# Editing a nanobody against a barstar domain-containing protein

Target, a barstar (barnase inhibitor) domain-containing protein from Atopobiaceae: MATVKIREASDASEQEIFQQIAKKLKFPDYFGNNFAALEDCLGDMTESTRVDIVRYRDDPDPKRRAFFGTLCAVVARVALENPNVHLTMYEK

Starting binder, a 118-residue nanobody: QWQLVESGGGLVQAGGSLRLSCTASGFDFSNSIFGWYRQTAGNEREWVAFILFGDNKLYADSVKGRFTISRDNAKNTVYLQMNSLKPEDTAVYYCATQSSSPGSVPSWGQGTPVTVSS

Predicted complex (target, then binder):
């Protein structure tokens, strides 16, 4: 069981968030740190995988809110198509 | 095993409304994510809306403000309320689900066609 937890309230940059996911889920070294690459790599997961995303309701940065919205949408789309991938989302 | 039955599709004039329903029979409705997708001829399925645990909802940009996803756990039913419909919304709409439990398998409905005339 592979698990990664990503928090909107952290100070991690977009690149750092992609790298946290890639490291924890053991993506290939050529991973491109973008949503298209993330969707491809998650789509290829054969190990049982859970992605936990903790949203931040009062995040004042609209760009960061949009990034995490897109992250959730990409993971949810993969979860509905790949039986090995599961999304859990909380908002605090 | 999940069984999903979509209904509510049909022909509607631009500017009109439809409500799609997806009735699920399955193991753990309240702990499942549900999504609506749509597909036009010759194209890949496009996600439209998701409803996640705790009733968190996500929408594609093309439908934000016009479509609303909801669910009624007592009836094991997910709804897609489609308002201000445009000809571009013409598609076959599919309901999909997966339980949060590891090892669960995604399930898809048969699709319900929606036609929006100009």
């Amino acid at each position: 069981m592979a698990t990664v937890k990503i928090r909107e309230a952290s100070d991690a940059s977009e690149q750092e968030i992609f790298q946290q996911i890639a490291k924890k889920l053991k993506f290939p070294d050529y991973f491109g740190n973008n949503f298209a690459a993330l969707e491809d790599c998650l789509g290829d997961m054969t190990e049982s995988t859970r992605v936990d995303i903790v949203r931040y309701r009062d995040d004042p940065d609209p760009k960061r809110r949009a990034f995490f919205g897109t992250l959730c949408a990409v993971v949810a789309r993969v979860a509905l198509e790949n039986p090995n991938v599961h999304l859990t989302m909380y908002e605090k | 095993q999940w069984q999903l039955v979509e209904s509510g599709g049909g022909l509607v004039q631009a500017g009109g409304s439809l409500r799609l329903s997806c009735t699920a029979s399955g193991f753990d409705f309240s702990n499942s994510i549900f999504g609506w997708y749509r597909q036009t001829a010759g194209n890949e399925r496009e996600w439209v809306a998701f409803i996640l645990f705790g009733d968190n909802k996500l929408y594609a940009d093309s439908v934000k403000g016009r479509f609303t996803i909801s669910r009624d756990n007592a009836k094991n039913t997910v709804y897609l309320q489609m308002n201000s419909l445009k000809p571009e919304d013409t598609a076959v709409y599919y309901c999909a689900t997966q339980s949060s439990s590891p090892g669960s398998v995604p399930s898809w409905g048969q699709g319900t066609p929606v036609t929006v005339s100009s």

The site on the target combines a helical face (Gly69, Cys72, Ala73, Ala76, Arg77, Ala79, Leu80), strand residues (Arg55 and Val85 through Met89) and loop residues including Met1, Asn82 and Pro83. The binder's CDR2 spans helix and strand, its framework and CDR1 rest against the helix, and its CDR3 lies around the helix end. Numbering is sequential along each chain and follows no antibody scheme.

All structures and binding changes here are a computational model's predictions, not experimental observations. Each mutant is built from and compared with the best design so far, called the reference.

## 1. Leucine 52 to isoleucine

The predicted outcome of leucine 52 to isoleucine, in CDR2, is a gain in binding. Leucine lies against target Leu87 and Met89, whereas isoleucine keeps Met89 and exchanges Leu87 for Cys72 on the helix. Branching closer to the backbone may suit the space between helix and strand in this design. The mutant becomes the reference.

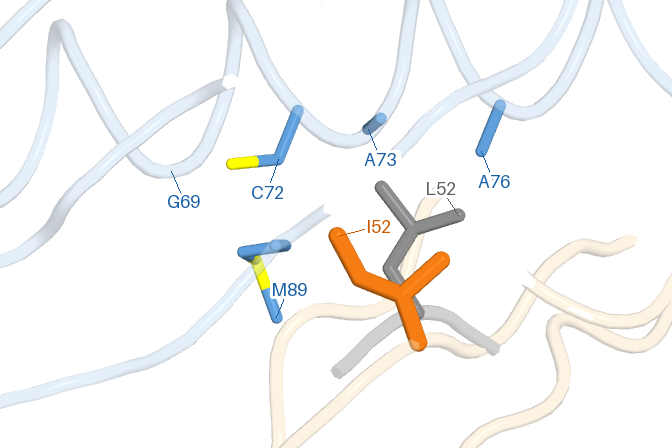
Leucine 52 to isoleucine near target Cys72 and Met89, with the old binder laid onto the new pose; close-ups show the old side chain in gray, the new in orange and target residues in blue. In every panel, a dashed line is a polar contact in that particular model; the text goes by what most predictions agree on, which may be fewer bonds.

## 2. Asparagine 56 to phenylalanine, glutamine 98 to lysine

The computed binding verdict for this pair is an improvement. In CDR2, Asn56 only grazes target Arg55, while Phe56 rests against Arg55 and Met89. In CDR3, Lys98 keeps glutamine's hydrogen bonds to the backbone of target Ala79 and Val85, adds Asn82, and packs against Ala79. Elsewhere, binder Trp47 gains target Ala73 and binder Ala96 gains Leu80, while binder Tyr37 loses its hydrogen bond to Glu81 and Ile52 leaves Cys72.

An aromatic ring can cover long side chains, and lysine's positive charge suits the exposed carbonyls at a helix end, so either edit could be responsible. Both carry forward.

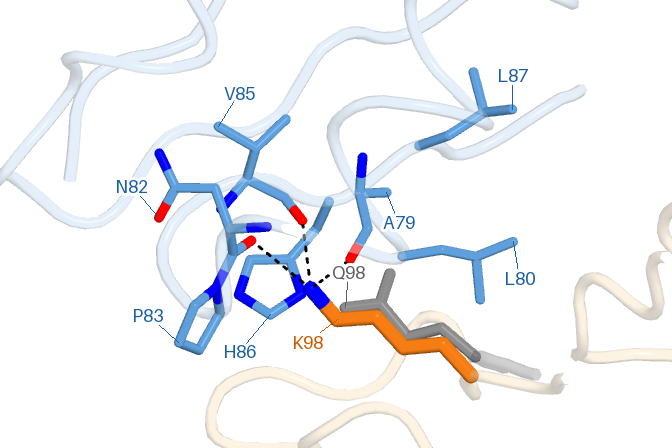
Glutamine 98 to lysine, with target Ala79, Asn82 and Val85.

## 3. Phenylalanine 56 to aspartate, lysine 98 to glycine

This mutant is classed as strongly affinity-reducing in the prediction, and it cannot be placed reliably on the target. Aspartate removes the ring that covers target Arg55 and Met89, and glycine has no side chain to reach the backbone of Ala79, Asn82 and Val85. Either loss could matter. The reference stands.

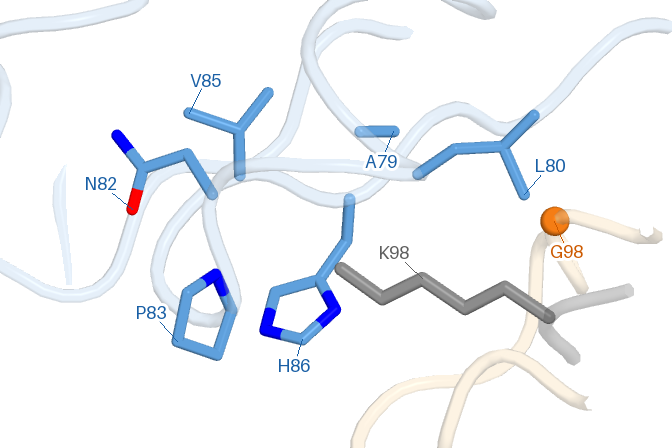
Lysine 98 to glycine, with target Ala79, Asn82 and Val85.

## 4. Isoleucine 52 to leucine, phenylalanine 53 to leucine, threonine 97 to aspartate

The modelled outcome of these edits is a loss of binding. Position 52 contacts target Leu87 and Met89 with either side chain. Its CDR2 neighbour Phe53 lies on target Thr88 and Met89, but Leu53 only brushes Met89. CDR3 position 97 stays marginal to target Leu80, while binder Ile33 loses Leu87 and binder Ala96 loses Leu80. Thinner coverage of the strand is a plausible cause, as is a new charge near a nonpolar patch. No edit is kept.

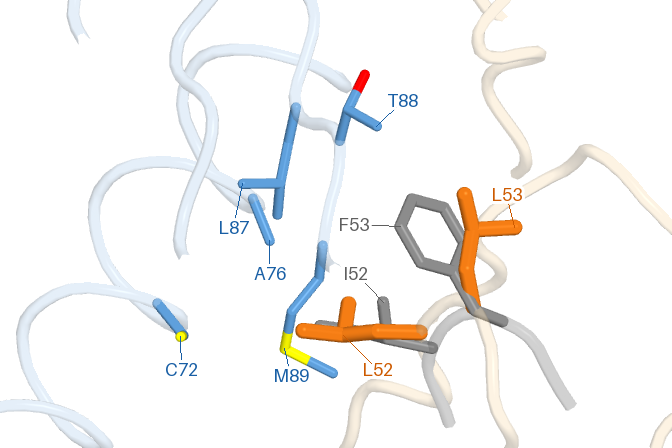
Isoleucine 52 and phenylalanine 53, each to leucine, with target Leu87, Thr88 and Met89.

## 5. Serine 32 to aspartate, proline 106 to alanine

Predicted binding verdict for these edits: improved. Position 32 in CDR1 has no persistent target contact before or after, and Ala106 in CDR3 sits against target Leu80 as proline does. Binder Ile52 loses its packing against target Leu87. The contacts do not explain the gain. Both edits enter the reference.

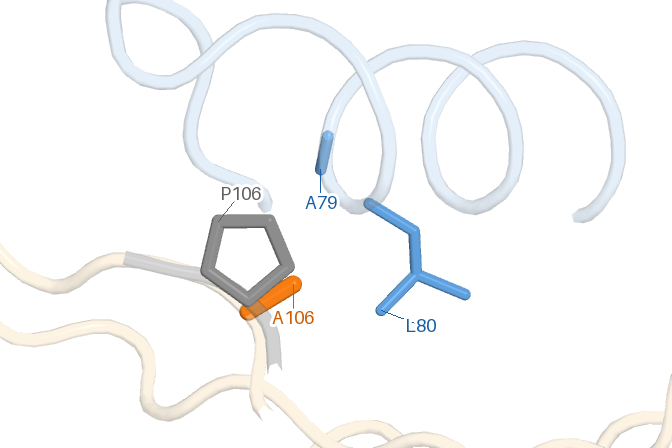
Proline 106 to alanine, beside target Ala79 and Leu80.

## 6. Isoleucine 52 to glutamate

The model classifies this edit as strongly affinity-reducing. Ile52 is only in light contact with target Cys72, Leu87 and Met89, yet with glutamate no dependable bound arrangement emerges. These neighbours are largely nonpolar, so the likely cost is taking a carboxylate out of water without adequate compensation. Ile52 stays.

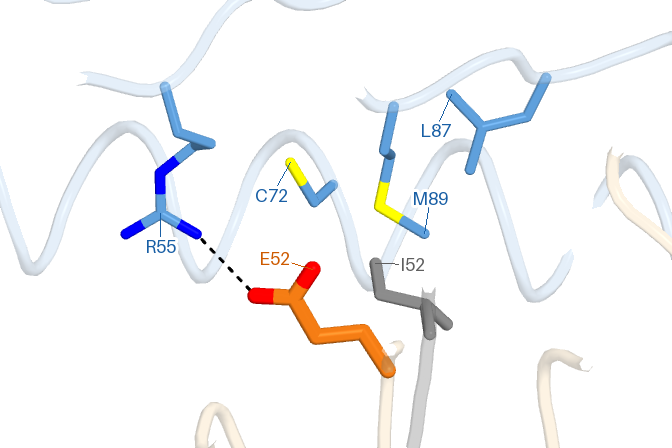
Isoleucine 52 to glutamate, with target Arg55, Cys72, Leu87 and Met89.

## 7. Phenylalanine 53 to proline, phenylalanine 56 to leucine

The predicted outcome of these CDR2 edits is a large loss of binding. Phe53 spans target Leu87, Thr88 and Met89, whereas proline scarcely reaches Met89. Leu56 retains target Arg55 and Met89. The contacts point toward position 53, where proline also restricts the loop backbone, but the edits are not separated. Neither is retained.

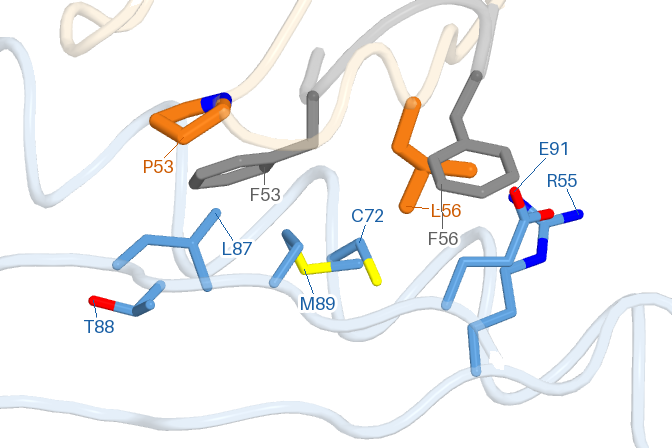
Phenylalanine 56 to leucine and phenylalanine 53 to proline, with target Arg55, Leu87, Thr88 and Met89.

## 8. Phenylalanine 50 to leucine, serine 99 to threonine

Computed binding verdict for this pair: greatly worsened. In CDR2, Phe50 covers target Ala73, Ala76, Arg77 and Leu80, while leucine reaches only Ala73. In CDR3, Thr99 loses serine's faint contact with target His86. Binder Trp47, Leu58 and Ala96 also lose helix contacts, although Tyr37 gains a hydrogen bond to target Glu81. The helix's small alanines probably leave a shallow surface that a broad ring fills better. The reference is unchanged.

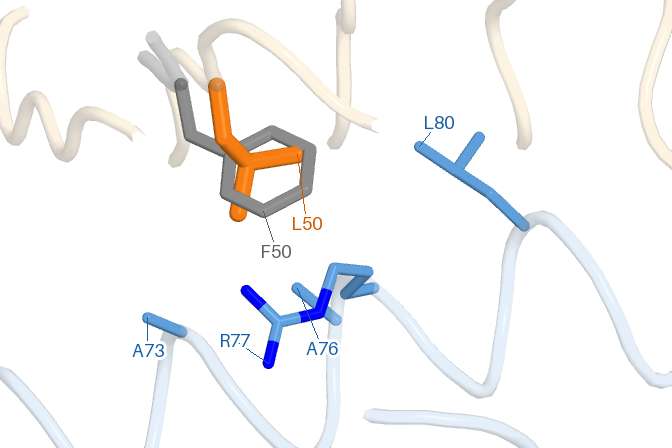
Phenylalanine 50 to leucine, facing target Ala73, Ala76, Arg77 and Leu80.

## 9. Isoleucine 33 to tryptophan, isoleucine 52 to tyrosine, serine 99 to threonine

This mutant's predicted classification is strongly affinity-reducing. Trp33 in CDR1 keeps target Ala76, Leu80 and Leu87 and adds Met89, which binder Tyr52 also meets. Thr99 remains at the fringe of target His86. Binder Trp108 gains target Leu80, but Phe50 loses target Arg77 and Leu80, and Phe53 loses target Leu87. The new rings may make their contacts by crowding out existing ones. The edits are dropped.

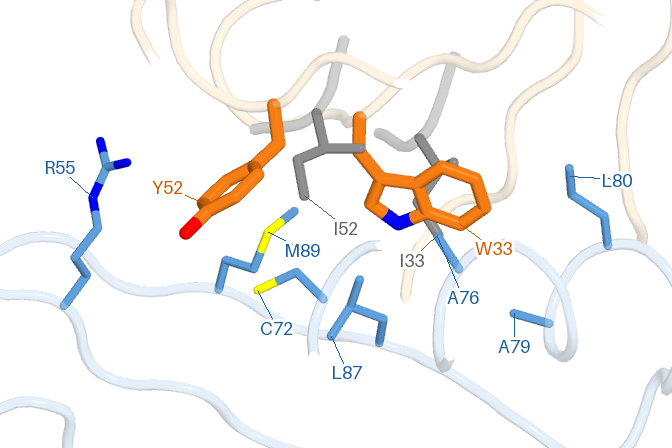
Isoleucine 33 to tryptophan and isoleucine 52 to tyrosine, with target Ala76, Leu80, Leu87 and Met89.

## 10. Lysine 57 to alanine

The modelled outcome of lysine 57 to alanine is no real change in binding. Neither residue holds a lasting contact with the target, which suggests that this CDR2 side chain contributes little despite lying between interface residues. The reference keeps Lys57.

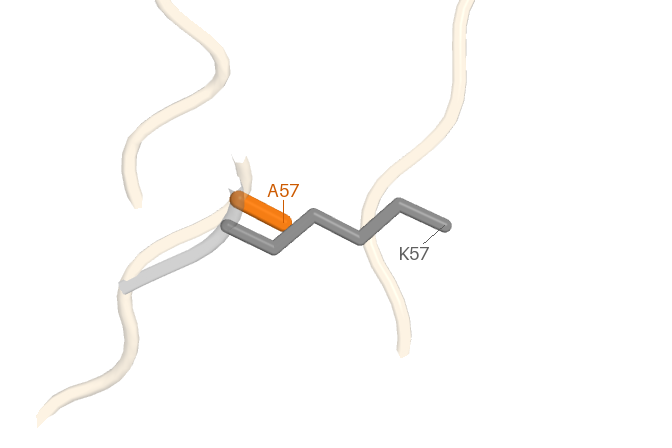
Lysine 57 to alanine, with no target residue near enough to draw.

## 11. Lysine 98 to serine

Predicted binding verdict for this edit: greatly worsened. Lys98 hydrogen-bonds to the backbone of target Ala79, Asn82 and Val85, and the serine mutant has no trustworthy placement on the target. Serine is polar but uncharged, and probably too short to bridge those groups. This lone edit shows that the modelled interface depends on position 98, so lysine stays.

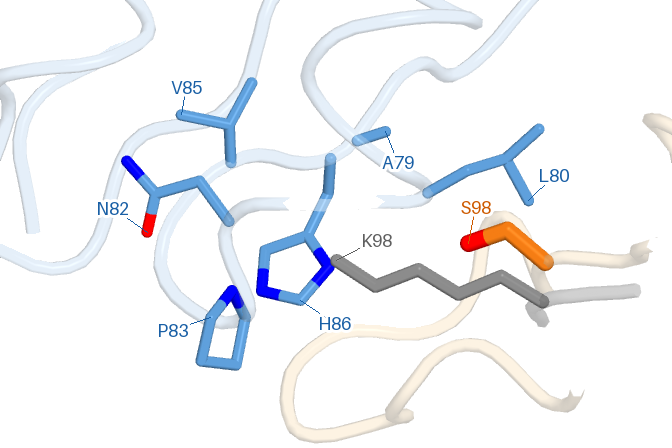
Lysine 98 to serine, with target Ala79, Asn82 and Val85.

## 12. Isoleucine 33 to phenylalanine, isoleucine 52 to tryptophan

The model classes this pair as affinity-neutral. Trp52 settles against target Cys72, Ala76, Leu87 and Met89, far beyond isoleucine's light touch, and binder Trp108 gains Leu80. Phe33 keeps target Ala76 and Leu80 but loses Leu87. Binder Phe53 also gives up target Leu87 and Thr88, and Leu58 gives up target Cys72. Gains and losses appear to cancel, and the reference stands.

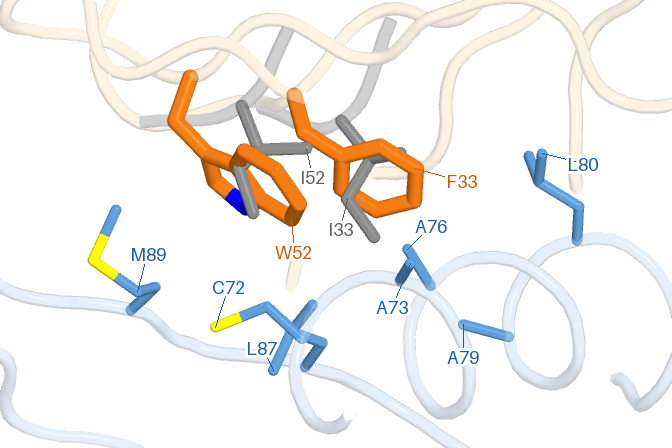
Isoleucine 52 to tryptophan and isoleucine 33 to phenylalanine, with target Cys72, Ala76, Leu80, Leu87 and Met89.

## 13. Leucine 58 to phenylalanine, valine 105 to leucine

The computed outcome of these edits is a loss of binding. In CDR2, Phe58 keeps target Gly69 and Cys72 but trades Ala73 for Met89. Position 105 in CDR3 skims target Pro83 either way. Binder Ile52 and Phe56 gain target Leu87 and Glu91, respectively. Leu58 may fit the helix better, but the contacts give no clear explanation. Neither edit is kept.

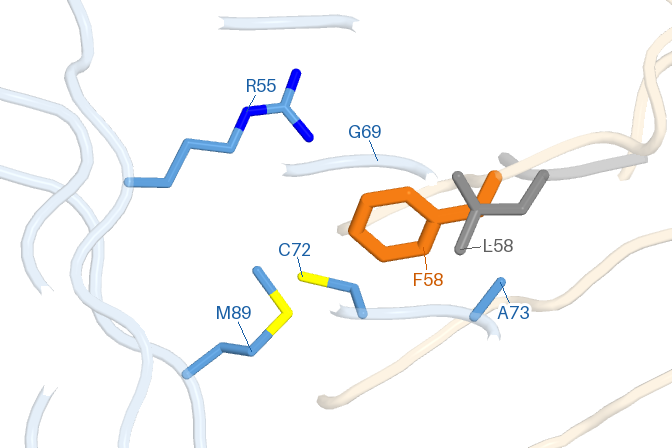
Leucine 58 to phenylalanine, with target Gly69, Cys72, Ala73 and Met89.

## 14. Phenylalanine 50 to leucine, lysine 98 to threonine, serine 101 to asparagine

Modelled binding verdict for this mutant: greatly worsened. Leu50 again retains only target Ala73. Thr98 touches target Ala79 and Leu80 without lysine's hydrogen bonds, and binder Ala96 loses Leu80. In CDR3, Asn101 is as peripheral to target His86 as serine is. Reduced helix coverage and missing hydrogen bonds could both contribute. The reference holds.

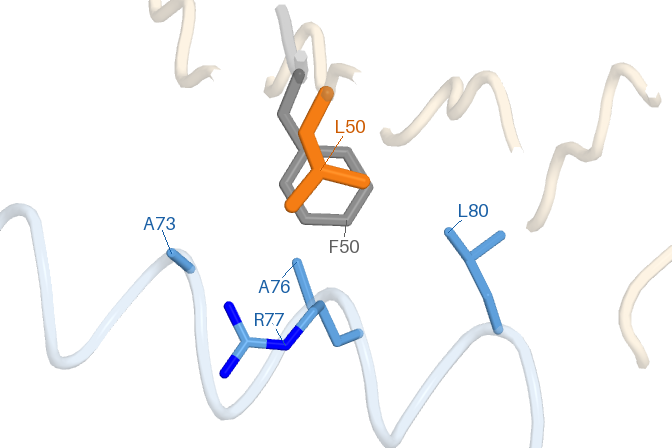
Phenylalanine 50 to leucine, beside target Ala73, Ala76, Arg77 and Leu80.

## 15. Phenylalanine 56 to glutamate, lysine 98 to tryptophan

The predicted classification is strongly affinity-reducing, and the binder's position on the target becomes uncertain. Glutamate could in principle pair with target Arg55, but it lacks the ring that covers Met89. Tryptophan is unlikely to reproduce lysine's bonding to the target backbone at the helix end. Both edits are discarded.

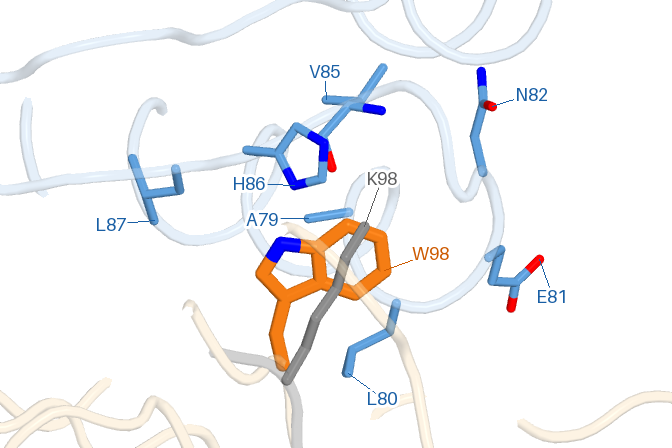
Lysine 98 to tryptophan, with the mutant laid onto the earlier design's pose beside target Ala79, Asn82 and Val85.

## 16. Phenylalanine 53 to tyrosine, phenylalanine 56 to leucine, proline 102 to leucine

The expected outcome of these edits is a large loss of binding. Tyr53 loses target Leu87 and Thr88 and merely grazes Met89. Leu56 keeps target Met89 but swaps Arg55 for Tyr90, and Leu102 in CDR3 loses proline's contact with target Met1. Binder Leu58 shifts from target Gly69 and Ala73 to Met89, and binder Ala96 leaves Leu80. Tyrosine's hydroxyl may be hard to accommodate, but such widespread change cannot be assigned to one edit. None carries forward.

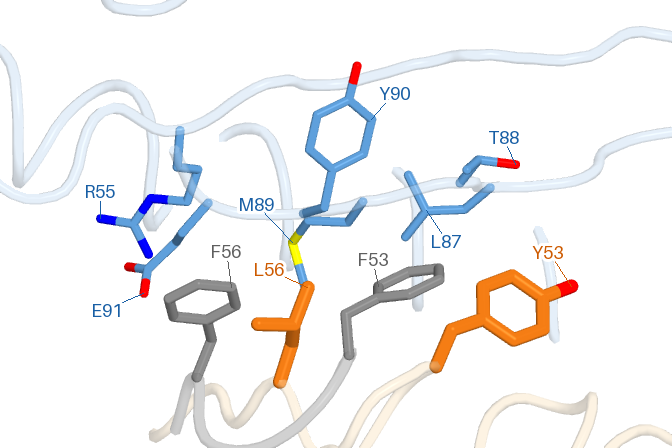
Phenylalanine 56 to leucine and phenylalanine 53 to tyrosine, with target Arg55, Thr88, Met89 and Tyr90.

## 17. Phenylalanine 50 to valine, phenylalanine 53 to methionine

Predicted binding verdict for this pair: worsened. Val50 holds target Ala73 and Ala76 but not Arg77 or Leu80, and Met53 retains only target Met89. Binder Tyr37 gains packing and a hydrogen bond with target Glu81, while binder Trp47 and Ala96 lose Ala73 and Leu80, respectively. Both replacements are nonpolar, suggesting that size and shape matter as well as hydrophobicity. The phenylalanines stay.

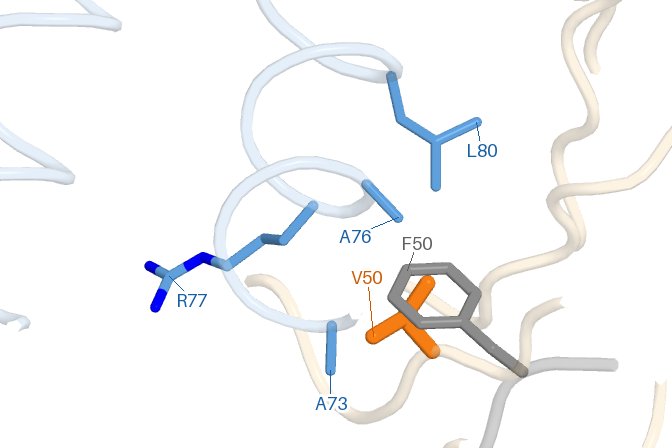
Phenylalanine 50 to valine, with target Ala73, Ala76, Arg77 and Leu80.

## 18. Isoleucine 33 to leucine, lysine 98 to phenylalanine, serine 100 to leucine

The computed classification is strongly affinity-reducing, and the binder sits differently on the target. Leu33 keeps target Ala76 but exchanges Leu80 and Leu87 for Cys72 and Met89. Phe98 lies against target Ala76 and Leu80 without lysine's hydrogen bonds, and CDR3 position 100 moves from target Thr88 to Met89 and Tyr90. Losing the polar anchor may let the nonpolar surfaces slide. The reference is retained.

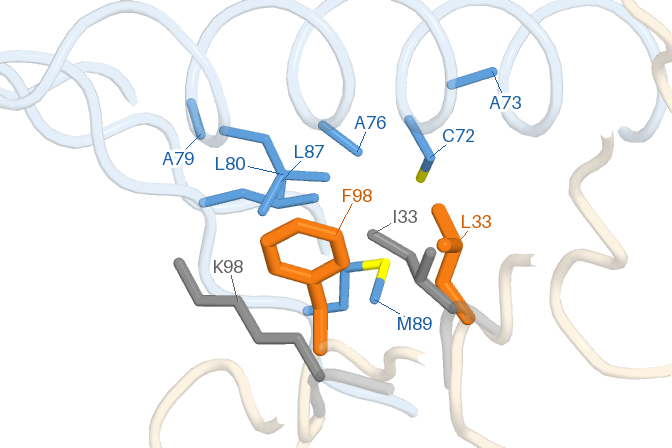
Lysine 98 to phenylalanine and isoleucine 33 to leucine, with the old binder laid onto the new pose near target Cys72, Ala76, Leu80 and Met89.

## 19. Phenylalanine 34 to tryptophan, isoleucine 52 to leucine, lysine 57 to alanine

The predicted outcome of these edits is a gain in binding. Leu52 rests against target Cys72 and Ala76, replacing isoleucine's faint contacts, while binder Ile33 loses target Leu87. Positions 34 in CDR1 and 57 in CDR2 have no sustained target contact before or after. Since Ala57 alone is neutral, the gain plausibly comes from Leu52, from Trp34 adjusting the binder internally, or from the combination. All three edits are kept.

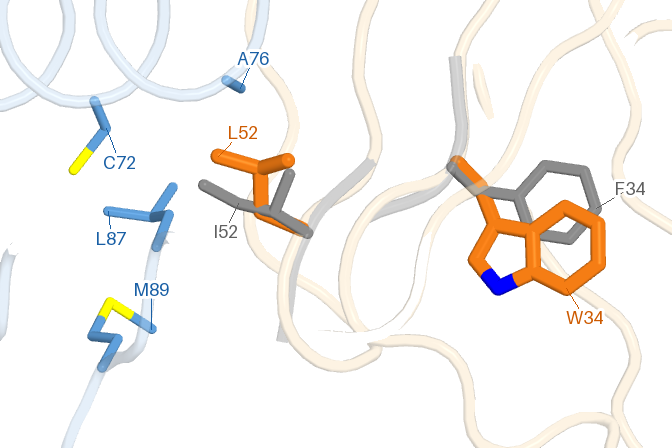
Isoleucine 52 to leucine and phenylalanine 34 to tryptophan, with target Cys72, Ala76, Leu87 and Met89.

## The final design

The best design overall is mutant 19: QWQLVESGGGLVQAGGSLRLSCTASGFDFSNDIWGWYRQTAGNEREWVAFILFGDFALYADSVKGRFTISRDNAKNTVYLQMNSLKPEDTAVYYCATKSSSPGSVASWGQGTPVTVSS

It differs from the start by Asp32, Trp34, Phe56, Ala57, Lys98 and Ala106, with position 52 back at leucine. Its predicted binding is far better than the starting design's, and its interface is modelled with confidence.

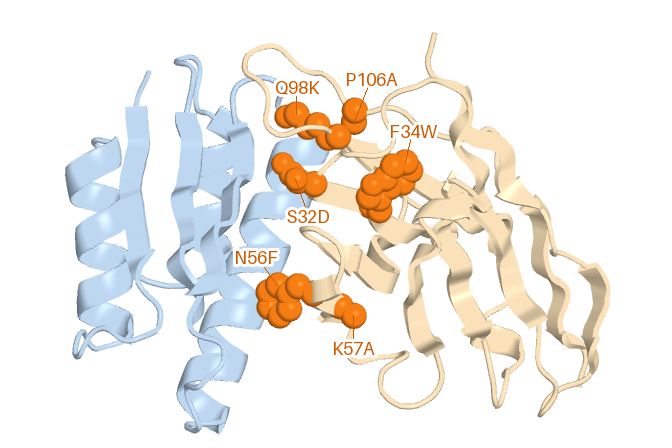
The whole final complex, with the target in pale blue, the binder in pale orange and side chains that differ from the start as orange spheres.

## What this target wants from a binder

The predictions favor a fitted nonpolar surface across the target's helix and strand, with a polar anchor at the helix end. That anchor is binder Lys98, whose long, positive side chain reaches the backbone of target Ala79, Asn82 and Val85. Every mutant that replaces it fares far worse, though only serine is tested alone.

They also favor phenylalanine at binder position 50 over target Ala73, Ala76, Arg77 and Leu80, at 53 along target Leu87 to Met89, and at 56 against target Arg55 and Met89. The evidence for each ring comes from combined edits. Binder Ile33 and Leu58 supply medium-sized aliphatic packing around them, and position 52 suits leucine or isoleucine depending on the rest of the design.

The predictions argue against a negative charge at 52, short or aromatic residues at 98, and giving up the CDR2 phenylalanines. Mutants with extra aromatic bulk at 33, 52 or 58 are neutral at best, so a new contact should be weighed against those it displaces.